Designing a minibinder against thioredoxin

The target is thioredoxin from Eubacteriales: MSERIIHATVANFDELVKKDGLCLVDFWANWCGPCKMLAPVIEQYVGENKDITVLKVDVDEEEALARRFGIMSIPTLILFKDGSEVAKDVGYKNLQQLNMFVENNK

The starting minibinder is: DEEEDKNRATLFLYFDDDTGYSYVINFYYEGDTPYFSASIRKNGEVVDEVTREATEEDLEMRDLVKNLDPESEEQKQRLLDYIKENLRRYR

Computed backbone of the complex, before any changes:
């Protein structure tokens, strides 16, 4: 896993999302098929786009974060720019769709 | 392809109680077939669960989850009761 893909917890989430630039948050779980399909797409995306950090939030381990953001469908992607939420979308994305999600909202 | 929209996400909801258990209700598709899953967990480990092709009643609960009023304790209790009704330890 890339050093720019970080497992976020309740304890460190706020610190991690407040960094300058783009931060993509991926809410997921091990029992979620489309989440597992999304994981390699995110790896490829980060490999091709050096200016973004990805935070992965396991909803089983970090229930408080999932509740805080009202997450009831996964995968859910939330894009932060300079510490502020700028976009949210639910569901699997292929690489082209992920590129468009970020480009349309940064 | 519209079939891919059904398979793009899993709908779920967690409930906690004062006894240290978590309950999860979960809805997903495999192909065009909708599925229902419910589980009880302790310390992140599944203690009991059920998974099946969704019935009409399961789809009504899926609609309730999709439209859940986060401030409605009645809706949350109905979902929790439904989860328990479908677990082996409560049947």
């Amino acid at each position: 896993m890339s050093e720019r893909i970080i497992h976020a917890t309740v304890a460190n989430f706020d610190e991690l999302v407040k960094k300058d630039g783009l931060c993509l948050v991926d809410f997921w779980a091990n029992w979620c098929g489309p989440c597992k399909m999304l994981a390699p797409v995110i790896e490829q995306y980060v490999g091709e786009n050096k200016d973004i950090t990805v935070l992965k939030v396991d909803v089983d381990e970090e229930e408080a974060l999932a509740r805080r953001f009202g997450i009831m469908s996964i995968p859910t992607l939330i894009l932060f720019k300079d510490g502020s939420e700028v976009a949210k979308d639910v569901g699997y994305k292929n690489l082209q769709q992920l590129n468009m999600f970020v480009e349309n909202n940064k | 392809d519209e079939e891919e929209d059904k398979n793009r996400a899993t709908l779920f909801l967690y409930f906690d109680d004062d006894t240290g258990y978590s309950y999860v209700i979960n809805f997903y598709y495999e192909g065009d077939t909708p599925y229902f899953s419910a589980s009880i967990r302790k310390n992140g480990e599944v203690v009991d669960e059920v998974t099946r092709e969704a019935t009409e009643e399961d789809l009504e609960m899926r609609d309730l989850v999709k439209n859940l009023d986060p401030e409605s304790e009645e809706q949350k209790q109905r979902l929790l009761d439904y989860i328990k009704e479908n677990l082996r330890r409560y049947r």

Every structure and effect described here comes from a computer prediction rather than a measurement.

1. Binding-wise, the Tyr28 to Glu variant is predicted to be improved. The starting design has no reliable placement on the target, whereas Glu28, on the binder's second strand, hydrogen-bonds to the backbone of target Gly33. A carboxylate is a good partner for an exposed backbone NH, which may help settle the binder in place. This variant becomes the current lead.

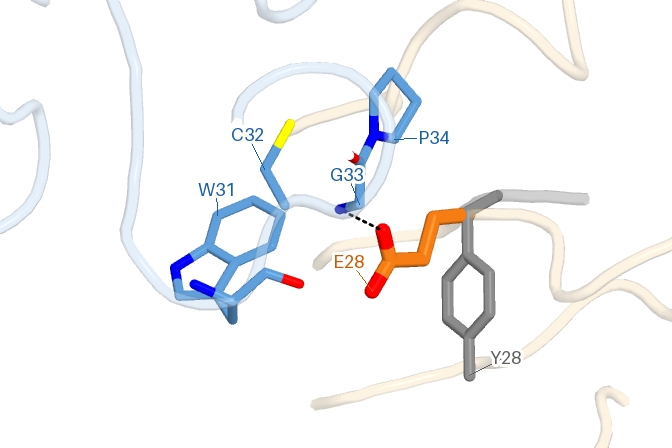
Tyr28 to Glu, with the old side chain in gray, the new one in orange, and target Trp31, Cys32, Gly33 and Pro34 in blue. These views use one predicted model apiece and draw its polar contacts as dashes; the text counts only contacts that most of the models share.

2. With Arg8 to Pro, the design likely ranks below the current lead as a binder. Arg8, in the loop before the first strand, rests against target Val90, while proline only grazes target Pro34. The binder shifts, and its Asn7 loses a backbone hydrogen bond with target Tyr92. Proline's rigid ring may not suit the shape this loop needs, and Arg8 stays.

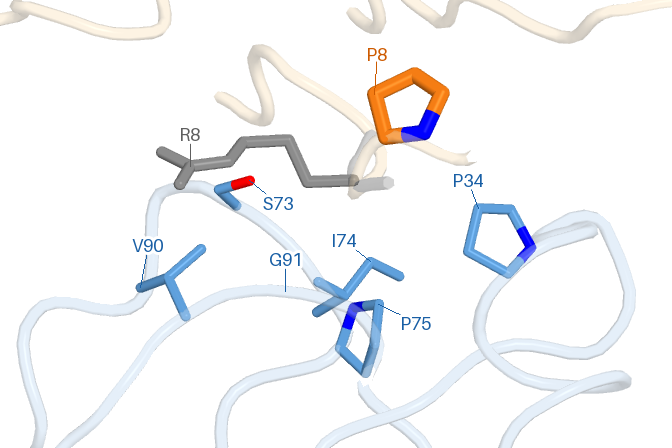
Arg8 to Pro, shown with target residues including Pro34, Val90 and Gly91.

3. Versus the current lead, Leu68 to Ala is predicted to bind worse. Leu68 reaches from a binder loop to lie against target Met72, which alanine can hardly reach. The shorter side chain probably gives up useful hydrophobic contact, so leucine is kept.

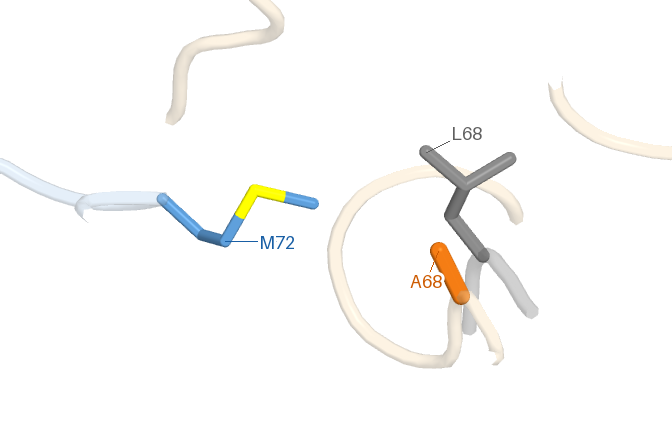
Leu68 to Ala, beside target Met72.

4. Predicted binding for the Leu11 to Met variant is essentially unchanged. On the first strand, Leu11 touches target Trp31 and Val59 and forms a backbone hydrogen bond with target Met72. Methionine keeps all of this and also nestles against target Met72 and Ile74. The added contact brings no clear benefit, perhaps because a flexible side chain costs more to hold still. Leu11 remains.

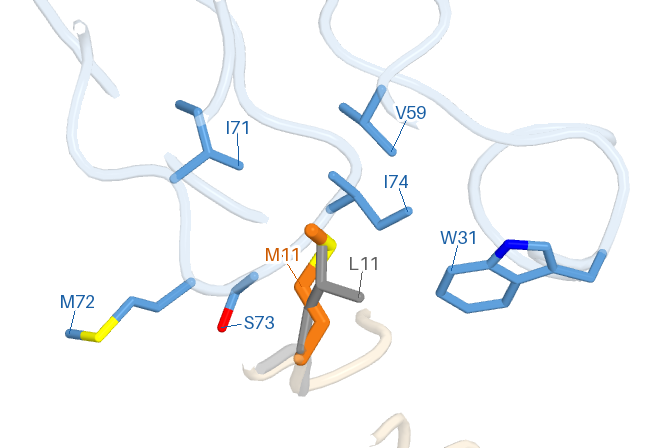
Leu11 to Met, among target residues including Trp31, Val59, Met72 and Ile74.

5. With Ile40 to Leu, the design is expected to fall below the current lead as a binder. Neither side chain at this third-strand position makes lasting contact with the target. Even so, the binder moves, separating its Asn7, Arg8 and Ala9 from their contacts with target Tyr92, Val90 and Trp31. Beta-branched isoleucine favors strands, so the effect may travel through the binder's own fold. The change is dropped.

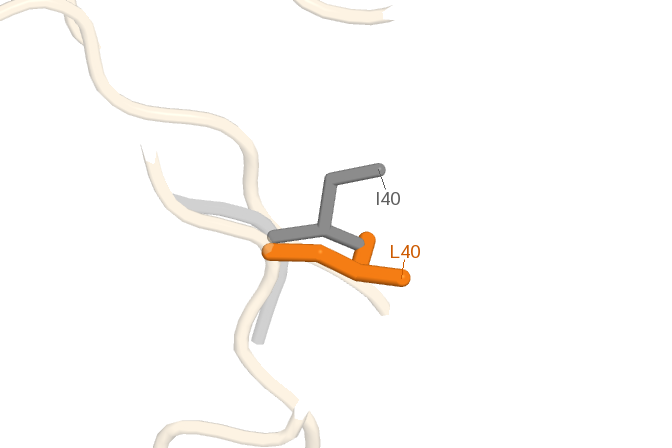
Ile40 to Leu, with the old binder laid onto the new pose and no target residue near enough to draw.

6. Versus the current lead, Thr10 to Tyr together with Asp69 to Asn is predicted to bind better. On the first strand, Thr10 only brushes target Met72 and Ser73, while the larger tyrosine settles against Ser73. Binder loop position 69 has no consistent target contact before or after. Elsewhere, binder Arg41 gains a salt bridge with target Glu63. Neither change is tested alone, so the credit cannot be divided, and both enter the lead.

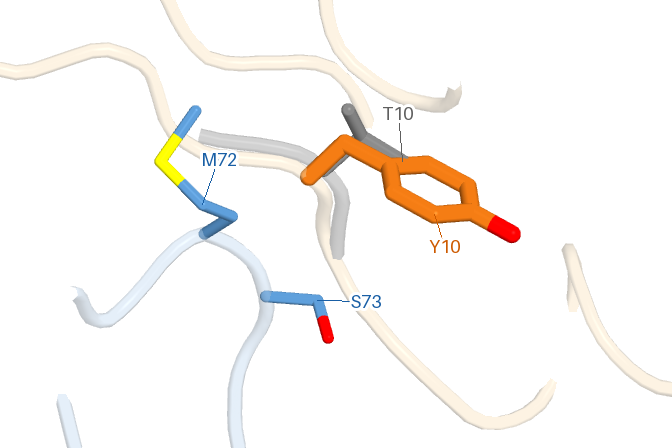
Thr10 to Tyr, beside target Met72 and Ser73.

7. Binding is predicted to be impaired in the variant combining Arg8 to Gln and Arg41 to Ala. Gln8 trades contact with target Val90 for a hydrogen bond to target Ser73. On the third strand, Ala41 gives up arginine's salt bridges with target Asp60 and Glu63. Binder Asp17 and Ser22 also lose their links to target Arg67 and Glu63, respectively. Removing a positive charge beside an acidic patch is a plausible cost, but either change could be responsible. Neither is kept.

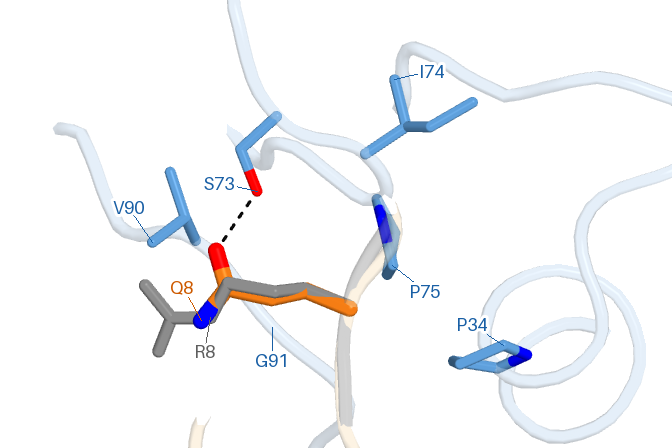
Arg8 to Gln, shown with target residues including Ser73, Val90 and Gly91.

8. With Arg8 to Pro, now on the design carrying Tyr10 and Asn69, the binder likely ranks far below the current lead. Arginine lies against target Val90, but the proline variant cannot be placed on the target with any confidence. That fits the idea that proline distorts this loop, and the lead stands.

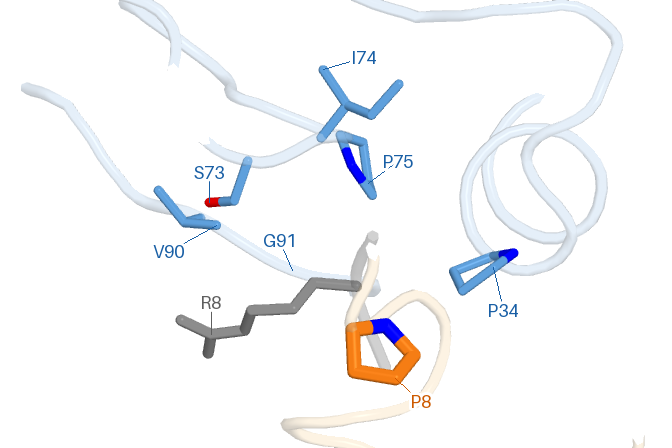
Arg8 to Pro, with the variant laid onto the earlier design's pose near target Pro34, Val90 and Gly91.

9. Versus the current lead, Asp17 to Glu is modelled to bind better. Asp17, in a binder loop, forms a salt bridge with target Arg67, yet the longer glutamate holds no persistent target contact in this structure. The contacts do not explain the gain. Glu17 is carried forward.

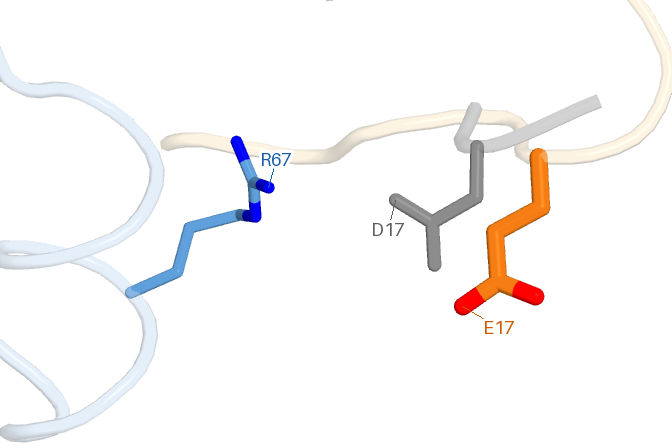
Asp17 to Glu, shown with target Arg67.

10. Binding-wise, the variant with Asn7 to Gln and Phe15 to Asp is predicted to be severely impaired. Gln7, in the first helix, keeps the backbone hydrogen bond with target Tyr92 and adds packing against it. On the first strand, Phe15 leans on target Arg67. Aspartate keeps that contact and adds a salt bridge, but it also brings negative charge close to target Glu63. Binder Arg8 loses a hydrogen bond to the target's Val90 backbone as well. Charge repulsion may contribute, though the changes are not separated, and both are discarded.

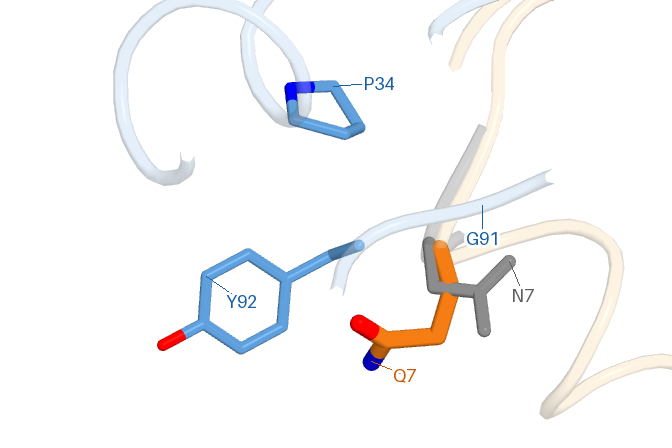
Asn7 to Gln, shown with target Pro34, Gly91 and Tyr92.

11. With Arg8 to Asn and Ala9 to Tyr, the design likely ranks far below the current lead as a binder. Arg8 hydrogen-bonds to the backbone of target Val90 and lies along Val90 and Gly91, while Asn8 finds no regular partner. Its loop neighbor Ala9 touches target Trp31 and pairs backbone to backbone with target Ile74. Tyr9 meets target Pro34 instead, and the binder shifts. Lost reach at position 8, added bulk at position 9, or both could be the cause. The lead stays as it is.

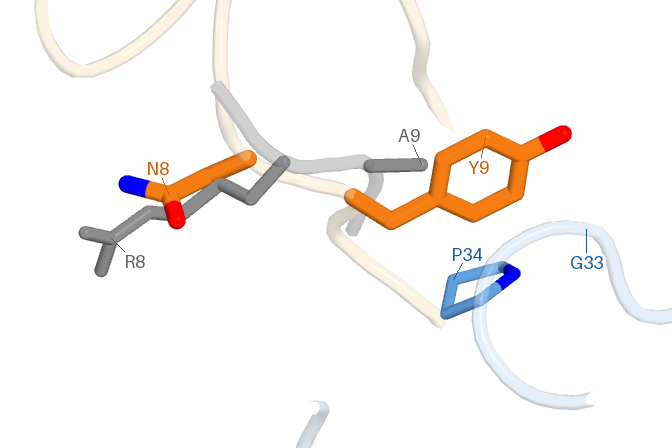
Ala9 to Tyr and Arg8 to Asn, with the old binder laid onto the new pose near target Gly33 and Pro34.

12. Versus the current lead, Arg8 to Trp plus Leu11 to Ile is predicted to bind much worse. Trp8 lies against target Gly91 and Tyr92 but lacks arginine's hydrogen bond to target Val90. Ile11 moves toward target Trp31 and Cys32, and its backbone bonds to target Ser73 in place of Met72. Binder Leu13 takes over the pairing with Met72, while binder Asn7 and Ala9 lose their backbone bonds to the target. The first strand appears to have slipped along the surface, and neither change is retained.

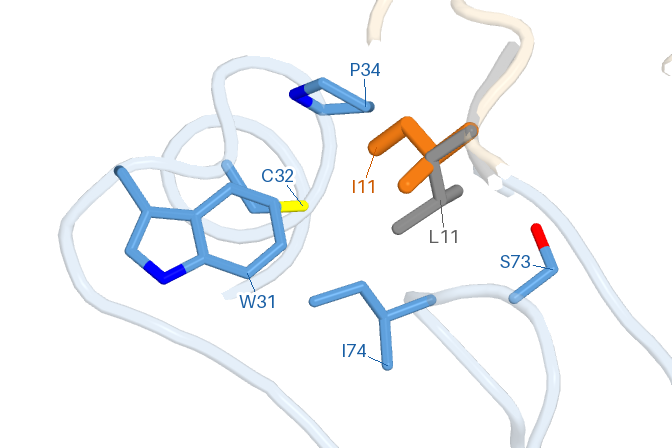
Leu11 to Ile, with the old binder laid onto the new pose near target Trp31, Cys32, Ser73 and Ile74.

13. In the Arg8 to Pro variant, this time with Glu17 present, predicted binding is greatly impaired. Proline sits against target Pro34, giving up arginine's hold on target Val90 and Gly91. Binder Leu13 again pairs with target Met72, and the backbone bonds from binder Asn7 and Ala9 disappear. Since a change at position 8 alone produces this slip, Arg8 probably helps keep the strand aligned. It stays in the lead.

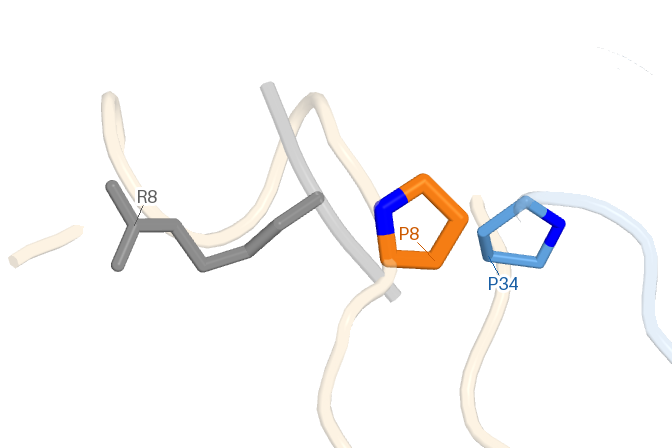
Arg8 to Pro, with the old binder laid onto the new pose beside target Pro34.

14. With Leu11 to Ile alone, the design likely ranks alongside the current lead as a binder. Isoleucine gives up packing with target Val59, Ser73 and Ile74 and picks up target Trp31. It still touches target Ile71 and Met72 and keeps the backbone bond to Met72. This tolerance suggests that Trp8, alone or in combination, drives the loss in step 12. Leu11 is kept.

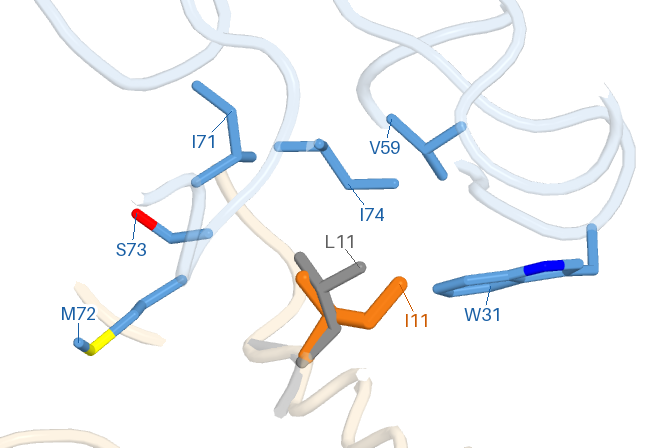
Leu11 to Ile, among target residues including Trp31, Val59, Ile71 and Met72.

15. Versus the current lead, Phe12 to Ile is expected to bind far worse. Phe12, on the first strand, has no stable contact with the target, and isoleucine only skims target Met72. Next door, binder Leu11 exchanges target Ile71 for Trp31. These small differences do not account for so large a loss, although the aromatic ring may support the binder's own fold. Phe12 remains.

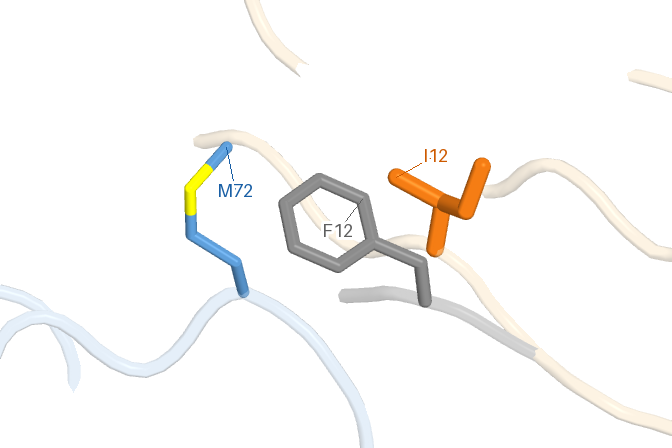
Phe12 to Ile, with the old binder laid onto the new pose beside target Met72.

16. Binding-wise, the Phe15 to Ile variant is predicted to be improved. Phenylalanine rests on target Arg67, whereas isoleucine fits against both Arg67 and target Glu63. Nearby, binder Leu13 gains contact with target Glu63, binder Arg41 presses against target Asp60, and binder Glu17 forms a salt bridge with target Arg67. A compact, uncharged side chain that favors strands may let this region sit closer to the target's helix. Ile15 joins the lead.

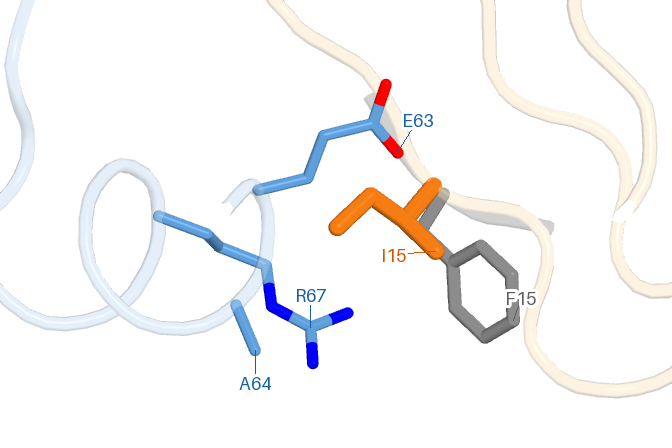
Phe15 to Ile, beside target Glu63, Ala64 and Arg67.

17. With Ala9 to Val, the design is expected to rank below the current lead as a binder. Valine keeps alanine's contact with target Trp31 and its backbone bond with target Ile74, and adds packing against target Cys32 and Ile74. However, binder Glu28 loses its contact with Trp31. The extra bulk may crowd a snug site, and Ala9 stays.

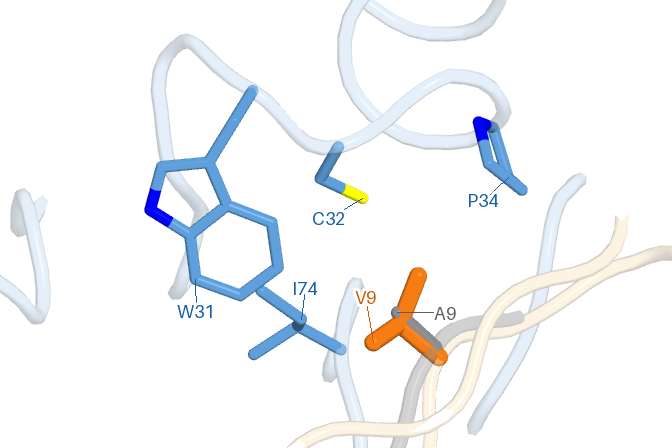
Ala9 to Val, among target Trp31, Cys32, Pro34 and Ile74.

The best design overall comes from step 16 and carries Tyr28 to Glu, Thr10 to Tyr, Asp69 to Asn, Asp17 to Glu and Phe15 to Ile. Its interface is modelled with confidence, and it is predicted to bind far better than the starting design.

Its sequence is: DEEEDKNRAYLFLYIDEDTGYSYVINFEYEGDTPYFSASIRKNGEVVDEVTREATEEDLEMRDLVKNLNPESEEQKQRLLDYIKENLRRYR

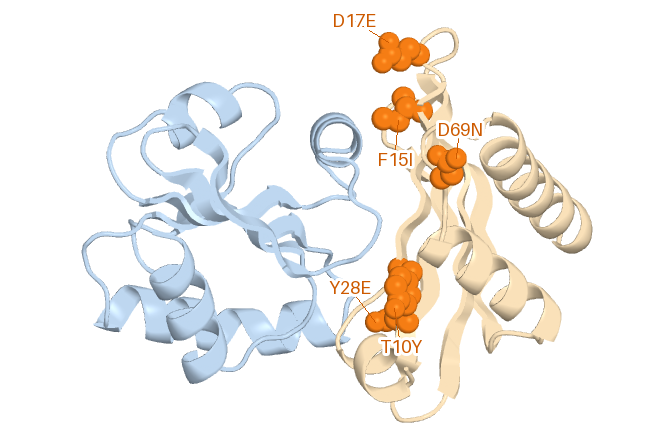
The whole final complex, with the target in pale blue, the binder in pale orange and the side chains that differ from the start as orange spheres.

Against this thioredoxin, the predictions favor an interface built on backbone hydrogen bonds, from binder Asn7, Ala9 and Leu11 to target Tyr92, Ile74 and Met72, respectively. Along that stretch of the binder, they prefer arginine at position 8 to reach target Val90, and a small alanine at 9 beside target Trp31. Position 11 accepts hydrophobic leucine, methionine or isoleucine about equally. Tyr10 against target Ser73 is favored too, though only tested together with Asn69.

Around this core, the favored binder has glutamate at 28 for the backbone of target Gly33, and leucine at 68 against target Met72. It meets the target's charged patch of Asp60, Glu63 and Arg67 with a compact isoleucine at 15, a hydrogen-bonding serine at 22, and complementary charges from Arg41 and Glu17.

The predictions argue against replacing binder Arg8, most clearly with proline, and against enlarging Ala9 or trimming Leu68. Paired changes also cast doubt on a negative charge at 15 and on removing Arg41. Binder Phe12 and Ile40 are best left alone: neither holds the target directly, yet the replacement tried at each lowers predicted binding.